# Reading a Nanobody Interface Around a Clamped Arginine

On one helix of the target, an arginine reaches out toward the binder and is met from several sides at once. A long side chain with a fixed positive charge invites acids, hydrogen-bonding groups and flat hydrophobic surfaces, and here it had all three. The target is a DUF357 domain-containing protein from a Thermoprotei archaeon, and the binder is a nanobody, a single antibody domain that makes contact mainly through three loops, CDR1 to CDR3. The structures, and every judgment of better or worse binding, were computed by a model rather than measured, so whether any design really binds is unknown.

Target sequence: MRPWGTDEERLSRYFNYVEKTIRNIVIKASNDLKAKIEKIIDNARRYYEDAKHYMNLRDYSTSYVCIAYCEGLLDALKLLNLVEVIEE

Starting nanobody sequence: QVQLQESGGGLVQAGGSLRLSCAASGSTVSRYDMDWDRQAPGKQRELVATIFTNGNTFYADSVKGRFTISRDNAKNTVYLQMNSLKPEDTAVYYCNAEKMLGFDESIDYWGQGTQVTVSS

Folding the sequences together gives this model.
């Protein structure tokens, strides 16, 4: 992680990372659990869009909170082995 | 492992142009966020430009409108076109390939750098 970036640079890197993660995510669970996982991923997408919105308003602190929450939802699914992220 | 080799640096008068190249081997540039950074004597290394895996770009405010980053996947090479050069652009320019593994974790590969000197 480079320590010398502006907020806009750091957030732009986070947005590209999260967008790539969501684009390449594959659900590994069965029918009942799959629907719940889809809801969690949809919620993560909403926070990603909120993070972009707040960065455009130059509200960097709120933008960081939104994108961190988004990543936390996705990371939890990965830690539980309920999804995997396919490399492009 | 990715190896990066910069070229194209040199001495140029203010107002001039240079094109830097970063040739990669060991993997393809399209799999990484590719950066140009620079470091002037006595200063911290700073980001100049990025081209992300999806093709989006980012530029430092100090170079917007003068510098253009691009990628040629067939040649496995990233370029930095530098126009309207100023003495304050004088620095060693480094190519970097970054793959984020999480918000606080990444794999980075760095080139050895190429000197750009802009005389007034």
């Amino acid at each position: 992680m480079r320590p010398w970036g502006t907020d806009e640079e750091r957030l732009s890197r986070y947005f590209n990372y999260v967008e790539k993660t969501i684009r390449n995510i594959v659900i590994k669970a069965s029918n009942d659990l799959k629907a719940k996982i889809e809801k969690i991923i949809d919620n993560a997408r909403r926070y990603y869009e909120d993070a972009k919105h707040y960065m455009n308003l130059r509200d960097y602190s709120t933008s960081y909170v939104c994108i961190a929450y988004c990543e936390g939802l996705l990371d939890a699914l990965k830690l539980l082995n309920l999804v995997e992220v396919i490399e492009e | 492992q990715v190896q990066l080799q910069e070229s194209g640096g040199g001495l140029v008068q203010a107002g001039g142009s240079l094109r830097l190249s970063c040739a990669a081997s060991g993997s393809t540039v399209s799999r990484y966020d590719m950066d140009w950074d620079r470091q002037a004597p006595g200063k911290q290394r700073e980001l100049v430009a990025t081209i992300f895996t999806n093709g989006n770009t980012f530029y430092a405010d100090s170079v917007k409108g003068r510098f253009t980053i691009s990628r040629d996947n067939a040649k496995n090479t990233v370029y930095l076109q530098m126009n309207s050069l100023k003495p304050e652009d004088t620095a060693v320019y480094y190519c970097n390939a970054e793959k984020m593994l999480g918000f606080d974790e990444s794999i980075d590969y760095w080139g050895q750098g190429t000197q750009v000197t802009v005389s007034s």

The arginine is target Arg13. In the starting design it was contacted by the binder's Asp35, Thr50, Phe52, Glu98 and Met100. Nearby, target Arg2 met Asp35 and Asp37, while target Tyr14, Tyr17 and Ile67 formed a greasier patch under Phe103. Target Glu8, Glu9, Glu71 and Glu87 added negative charge around the edges. Binder residues are numbered sequentially, not by an antibody scheme. Each design below was built on the parent sequence, meaning the best one so far.

## 1. Thr50→Asp

Thr50, in CDR2, hydrogen-bonded to target Arg13. The replacement exchanged its small neutral side chain for an acid. The outcome was simple to state: the design was predicted to bind the target better, and Asp50 was carried forward. The new side chain lay against target Glu9, a like charge, while the binder's Asp35 lost its salt bridge with Arg13 and Asp37 its salt bridge with Arg2. These contacts do not explain the gain. A negative charge near two arginines is a plausible reason, but only an inference.

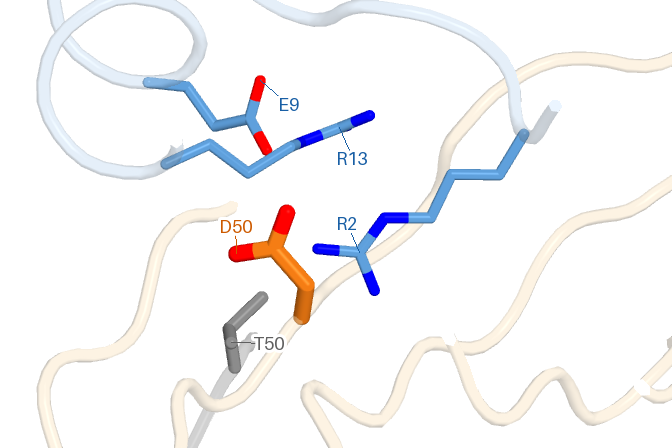
Thr50→Asp, with the old side chain in gray, the new one in orange, and target Arg2, Glu9 and Arg13 in blue. The close-ups each come from a single predicted structure, whose polar contacts are dashed; only those that persist from model to model count as bonds in the text.

## 2. Glu98→Gln/Asp104→Gln

Both positions are in CDR3. Glu98 formed salt bridges with target Arg2 and Arg13; Asp104 had no steady contact with the target. Swapping in the two glutamines was predicted to leave the nanobody a stronger binder, and both became part of the parent sequence. Gln98 kept a hydrogen bond to Arg13, and Gln104 still had no steady contact. Elsewhere, binder Asp50 gained a salt bridge with Arg2, and Asp33 one with Arg13. Perhaps removing an acid eased crowding among like charges, though this pair cannot show which replacement helped.

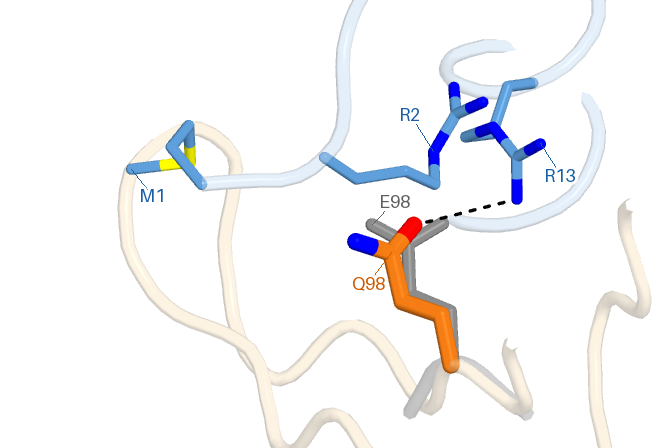
Glu98→Gln beside target Met1, Arg2 and Arg13.

## 3. Asp50→Glu/Gly102→Val

Asp50 now formed salt bridges with target Arg2 and Arg13 and lay beside Glu9. Gly102, in CDR3, only grazed Tyr17 and Glu71. The replacements lengthened the acid and gave the glycine a branched side chain. In this design, the bond with the target was predicted to be far weaker than in the parent sequence, which stayed unchanged. The model gave no reliable placement for either new residue. Glutamate keeps the charge, so its extra length or valine's added bulk may have been at fault; the two cannot be separated.

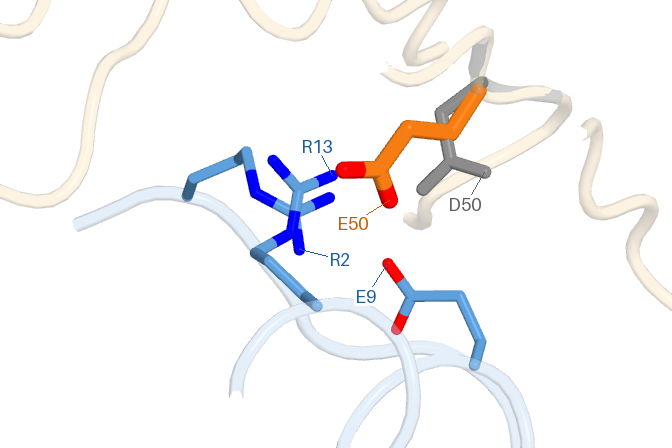
Asp50→Glu laid onto the earlier design's pose, near target Arg2, Glu9 and Arg13.

## 4. Phe52→Asn

Phe52, in CDR2, spread its ring over target Glu9, Ser12 and Arg13. Asparagine is smaller and polar. With this replacement, the overall complex was predicted to be much more loosely bound, and Phe52 was kept. The position of Asn52 could not be modelled with confidence, so there are no new contacts to interpret. The likeliest reason is the loss of a broad aromatic surface that had covered the helix and the hydrophobic part of Arg13.

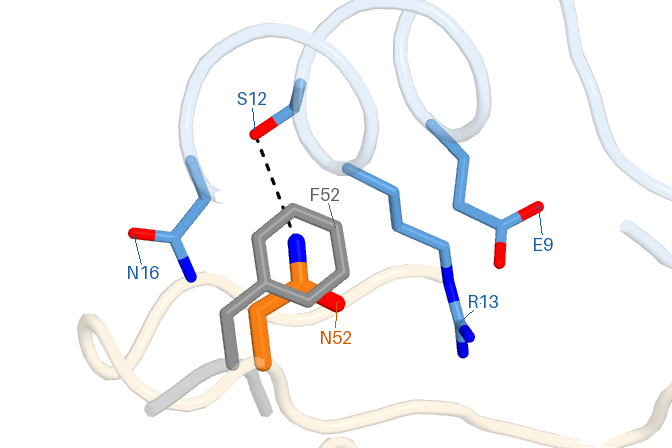
Phe52→Asn near target Glu9, Ser12, Arg13 and Asn16.

## 5. Phe58→Ile/Phe103→Leu

Phe58, in CDR2, rested on target Glu8, Glu9 and Ser12. Phe103, in CDR3, covered Tyr14, Tyr17, Val18, Ile67 and Glu71. Both were replaced by smaller aliphatic residues. The verdict on this design was that it was predicted to bind the target worse, and the parent sequence stood. Ile58 no longer reached Glu8, and Leu103 no longer reached Val18. Binder Asp33 also exchanged its salt bridge with Arg13 for a hydrogen bond to Asn16. That lost charge pairing may have mattered, but neither replacement can be singled out.

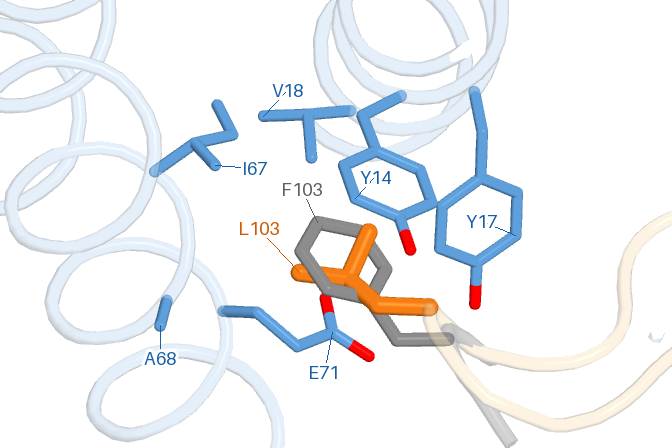
Phe103→Leu over target Tyr14, Tyr17, Val18, Ile67, Ala68 and Glu71.

## 6. Thr53→Ser

Thr53, in CDR2, hydrogen-bonded to target Asn16 and Lys20. Serine keeps the hydroxyl but lacks the methyl group. Swapping it in was predicted to leave the nanobody a much weaker binder, so Thr53 remained. Ser53 still hydrogen-bonded to Lys20 but not to Asn16. Binder Asp33 lost its salt bridge with Arg13, although Asp37 gained one with Arg2 and new contacts with Trp4. The missing methyl may have let the loop settle differently, yet these contacts do not fully account for so large a drop.

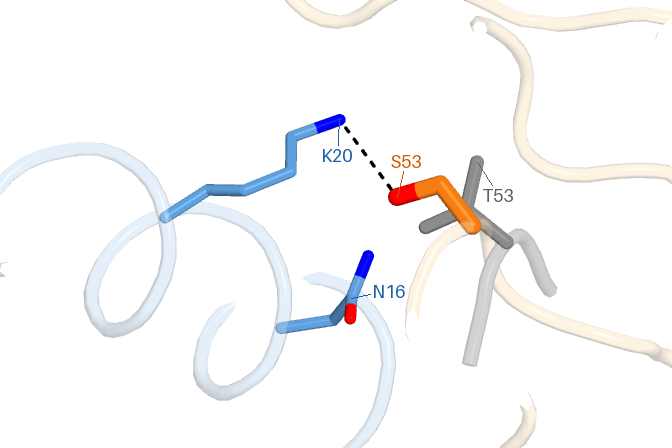
Thr53→Ser beside target Asn16 and Lys20.

## 7. Gln98→Glu

Gln98 hydrogen-bonded to target Arg13. This replacement restored the starting glutamate while leaving Gln104 in place. In this design, the bond with the target was predicted to be weaker than in the parent sequence, and Gln98 was retained. Glu98 did recover salt bridges with Arg2 and Arg13, but binder Asp33 lost its own with Arg13, and Leu47 lost contact with Trp4. A reasonable inference is that another acid was redundant where binder acids already shared these arginines. Tested alone, the replacement indicates that glutamine itself was favored at position 98.

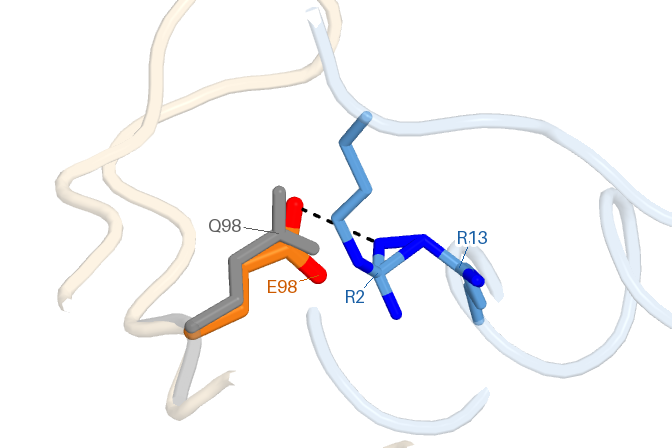
Gln98→Glu facing target Arg2 and Arg13.

## 8. Asp50→Trp/Asn54→Pro

Asp50 held target Arg2 and Arg13 through salt bridges. Asn54, also in CDR2, hydrogen-bonded to Asn16 and lay against it. The replacements brought in a large neutral aromatic and a rigid proline. With them, the overall complex was predicted to be far more loosely bound, and neither was adopted. Neither new side chain could be placed with confidence. Tryptophan cannot supply the negative charge that Asp50 offered the arginines, and proline's side chain cannot hydrogen-bond as asparagine's can. Either loss could have contributed.

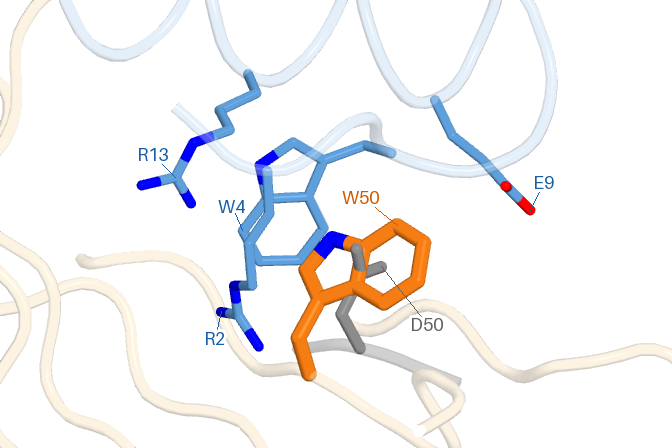
Asp50→Trp near target Arg2, Trp4, Glu9 and Arg13.

## 9. Lys99→Arg/Phe103→Trp

Lys99, in CDR3, formed a salt bridge with target Glu87, while Phe103 covered Tyr14, Tyr17, Val18, Ile67 and Glu71. One replacement kept its charge; the other enlarged an aromatic ring system. In short, this design was predicted to bind the target far worse, and the parent sequence was unchanged. Arg99 preserved the salt bridge. Trp103 shifted to Met1, Tyr14 and Tyr64, with a backbone hydrogen bond to Glu71. Suspicion falls on the bulkier tryptophan, which lost much of the original patch, but the pairing prevents certainty.

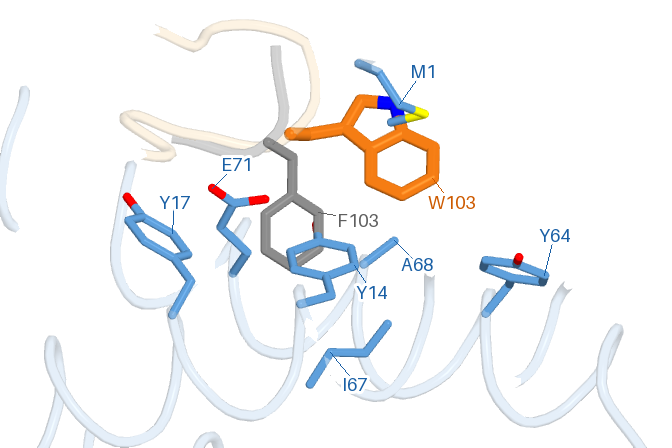
Phe103→Trp among target Met1, Tyr14, Tyr17, Tyr64, Ile67, Ala68 and Glu71.

## 10. Thr53→Ser/Phe58→Val

Thr53 hydrogen-bonded to target Asn16 and Lys20, and Phe58 covered Glu8, Glu9 and Ser12. This design joined the serine of design 6 to a much smaller side chain at position 58. Swapping in both was predicted to leave the nanobody a much weaker binder, and both were dropped. Ser53 again kept only Lys20, Val58 touched only Glu9, and Asp33 again lost its salt bridge with Arg13. Since serine alone had given a similarly large drop, the share due to valine's smaller surface remains unknown.

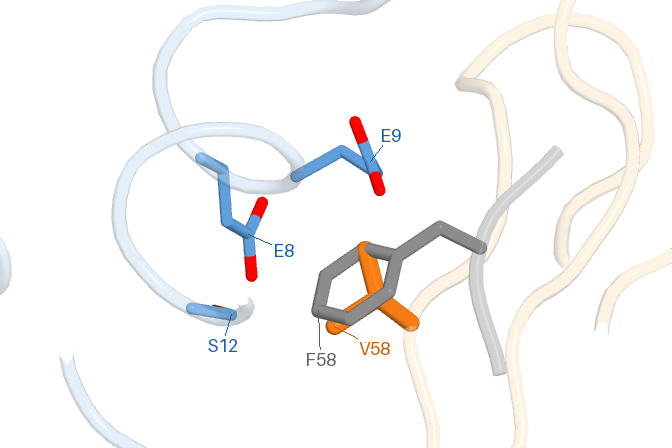
Phe58→Val over target Glu8, Glu9 and Ser12.

## 11. Asp50→Thr

Asp50 formed salt bridges with target Arg2 and Arg13. This replacement returned the starting threonine, now with Gln98 and Gln104 present. In this design, the bond with the target was predicted to be far weaker than in the parent sequence, and Asp50 stayed. Thr50 hydrogen-bonded to Arg13, while binder Asp37 gained a salt bridge with Arg2 and Asn96 a hydrogen bond to it. Those additions apparently did not compensate. The likely reason is that threonine has no charge with which to pair either arginine.

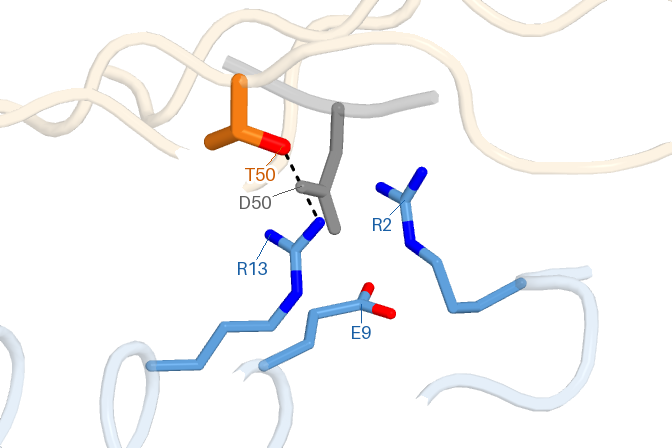
Asp50→Thr near target Arg2, Glu9 and Arg13.

## 12. Met100→Ile

Met100, in CDR3, lay across target Arg13, Tyr14 and Tyr17. Isoleucine is also hydrophobic, but shorter and branched close to the backbone. With this replacement, the overall complex was predicted to be much more loosely bound, so Met100 was kept. The model offered no dependable position for Ile100. Because both residues are greasy, the difference probably lies in shape: methionine's long, flexible chain may suit this surface better.

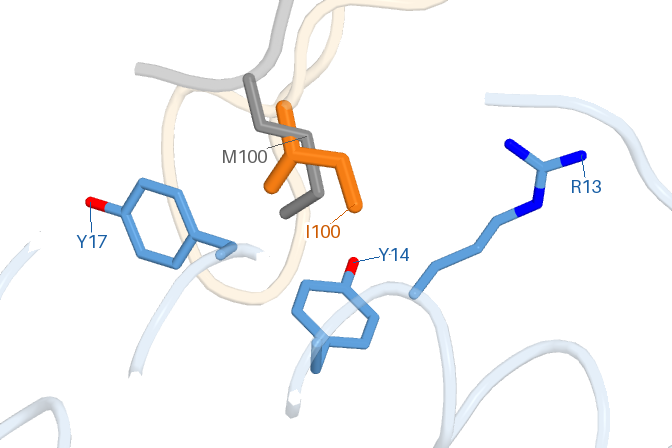
Met100→Ile beside target Arg13, Tyr14 and Tyr17.

## 13. Phe52→His/Gly102→Arg

Phe52 lay over target Glu9, Ser12 and Arg13, and Gly102 grazed Tyr17 and Glu71. The replacements introduced a smaller, polar ring and a long positive side chain. The net result was a design predicted to bind the target worse, and the parent sequence remained in use. His52 kept the same three neighbors and added a hydrogen bond to Glu9; Arg102 formed a salt bridge with Asp75. However, binder Asp50 lost its salt bridge with Arg2, which may have outweighed the new polar contacts. The separate effects are unresolved.

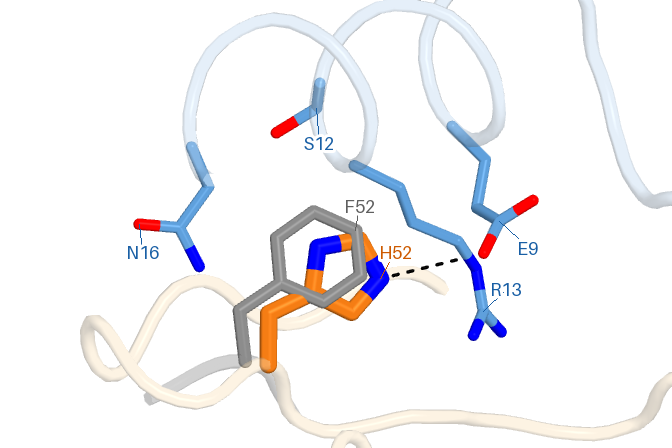
Phe52→His near target Glu9, Ser12, Arg13 and Asn16.

## 14. Phe52→Trp/Phe103→Met

Phe52 covered target Glu9, Ser12 and Arg13; Phe103 covered Tyr14, Tyr17, Val18, Ile67 and Glu71. One ring was enlarged and the other exchanged for a flexible chain. Swapping in this pair was predicted to leave the nanobody a much weaker binder, and both phenylalanines stayed. Neither new residue had a trustworthy modelled position. Tryptophan may have been too bulky for the space phenylalanine filled, but the contacts cannot test that or apportion the loss.

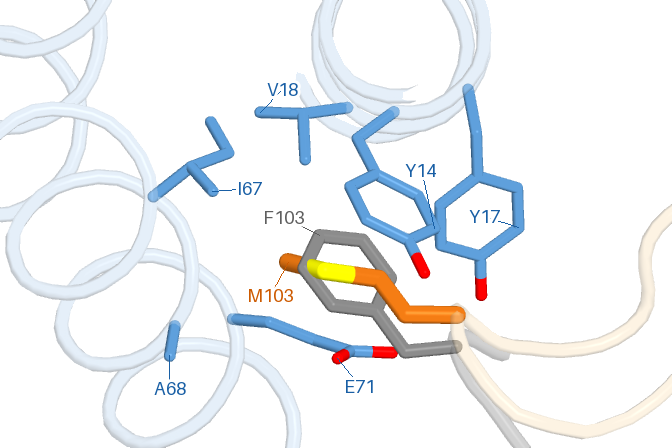
Phe103→Met over target Tyr14, Tyr17, Val18, Ile67, Ala68 and Glu71.

## 15. Met100→Gly/Leu101→Ile

Met100 lay against target Arg13, Tyr14 and Tyr17, and the neighboring Leu101 used its backbone to hydrogen-bond to Tyr17. In this design, the bond with the target was predicted to be far weaker than in the parent sequence, which was left as it was. No reliable placement emerged for either residue. Glycine removes the whole hydrophobic side chain at position 100, a likely cost, while the effect of Ile101 cannot be isolated.

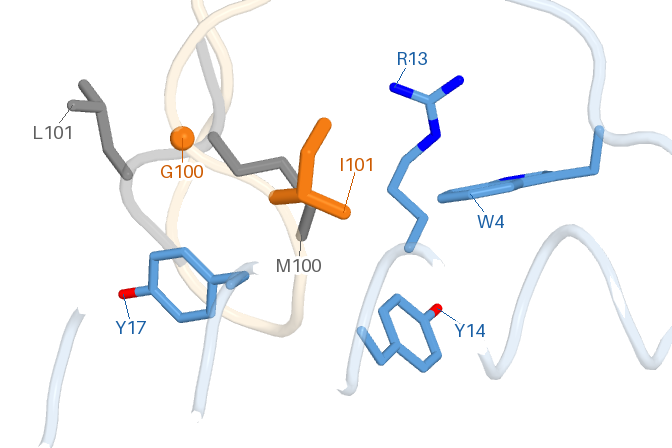
Met100→Gly/Leu101→Ile laid onto the earlier design's pose, near target Trp4, Arg13, Tyr14 and Tyr17.

## 16. Phe103→Leu/Asp108→Asn

Phe103 covered target Tyr14, Tyr17, Val18, Ile67 and Glu71. Asp108, late in CDR3, only brushed Arg2. With these replacements, the overall complex was predicted to be more tightly bound, and Leu103 and Asn108 joined the parent sequence. Leu103 gave up Val18 but kept the other four neighbors, and its backbone hydrogen-bonded to Tyr14 and Glu71. Asn108 still just brushed Arg2. The smaller leucine may have allowed a closer approach, but the contribution of each replacement is unknown.

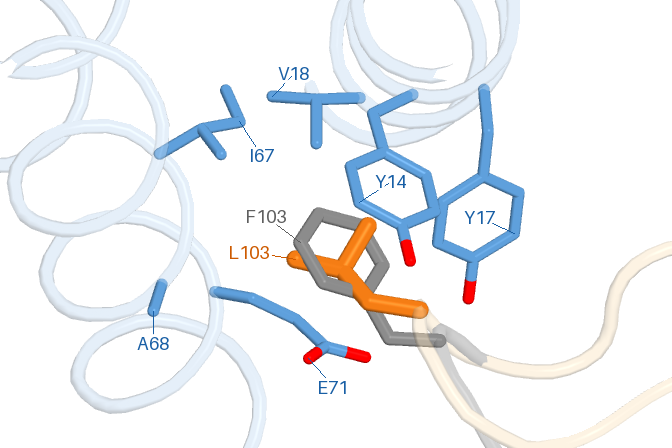
Phe103→Leu over target Tyr14, Tyr17, Val18, Ile67, Ala68 and Glu71.

## 17. Leu103→Trp

Leu103 lay against target Tyr14, Tyr17, Ile67 and Glu71, with backbone hydrogen bonds to Tyr14 and Glu71. Tryptophan is far larger. The finding was that this design was predicted to bind the target far worse, so Leu103 was kept. Trp103 touched only Tyr14 and retained the backbone hydrogen bond to Glu71; the neighboring Gly102 lost its backbone hydrogen bond to Tyr17. The tryptophan was probably too bulky to settle into the patch that leucine covered.

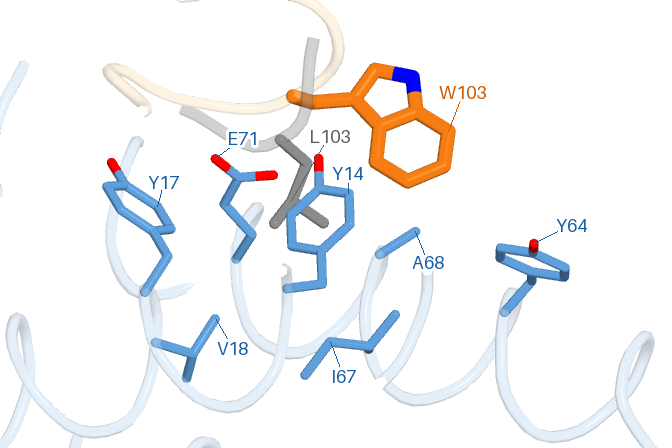
Leu103→Trp near target Tyr14, Tyr17, Val18, Tyr64, Ile67, Ala68 and Glu71.

## 18. Asp35→Phe/Asn54→Gln

Asp35, in CDR1, formed a salt bridge with target Arg2, and Asn54 hydrogen-bonded to Asn16. Swapping in phenylalanine and the longer glutamine was predicted to leave the nanobody a much weaker binder, and neither was adopted. Phe35 still lay against Arg2 but, being uncharged, could not form the salt bridge. Gln54 turned to Glu19 instead of Asn16, and binder Asp33 and Gln98 both lost their contacts with Arg13. The lost charge is a likely contributor, though the two replacements were not tested apart.

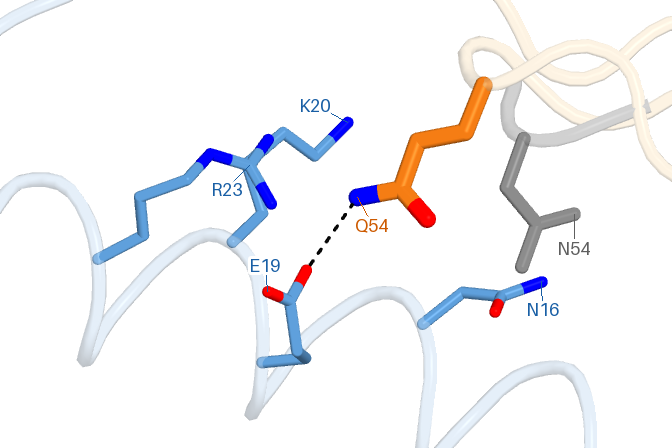
Asn54→Gln near target Asn16, Glu19, Lys20 and Arg23.

## The final sequence

The overall best was the design from section 16, carrying Asp50, Gln98, Leu103, Gln104 and Asn108. It was predicted to bind far better than the starting nanobody, with a confidently modelled interface.

Final nanobody sequence: QVQLQESGGGLVQAGGSLRLSCAASGSTVSRYDMDWDRQAPGKQRELVADIFTNGNTFYADSVKGRFTISRDNAKNTVYLQMNSLKPEDTAVYYCNAQKMLGLQESINYWGQGTQVTVSS

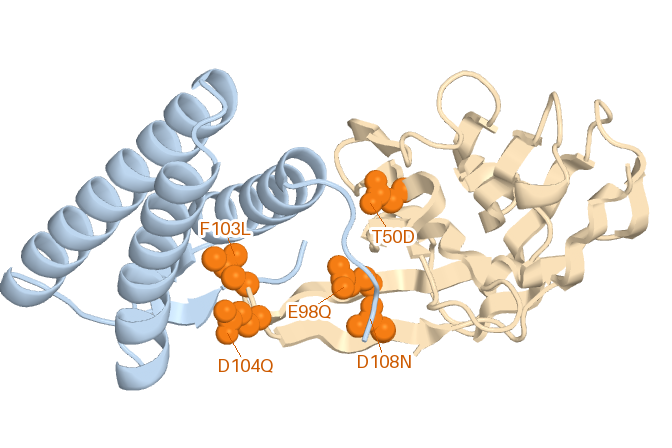
The whole final complex, with the target in pale blue, the binder in pale orange, and the side chains that differ from the start as orange spheres.

## What this target wants from a binder

The predictions favor acids placed selectively around target Arg2 and Arg13. Aspartate suited position 50: threonine was worse there on its own, and glutamate and tryptophan failed only in paired designs. Asp33 and Asp35 also served the arginines in the final model. More acid was not always better, since glutamine outperformed glutamate at position 98.

Along the helix, the predictions favor a phenylalanine at position 52; asparagine was much worse alone, while histidine and tryptophan fared poorly in pairs. Thr53 should keep its methyl as well as its hydroxyl. Phe58 and Asn54 look worth preserving, but their replacements were tested only in combinations.

In CDR3, Met100 calls for a long, flexible hydrophobic chain. Position 103 favors a compact hydrophobic residue: leucine belongs to the best design, though it also appeared in a poorer pair, and tryptophan was much worse when tested alone. A positive residue at 99 can meet target Glu87. Gly102 is best left alone for now, as both larger residues there came in losing pairs. The roles of Gln104 and Asn108 remain unsettled.

The broad caution is to avoid bulk at position 103, lost charge at position 50, and polar substitutes for the phenylalanine at position 52. New contacts alone are a poor guide: several designs gained them and were still predicted to bind less well.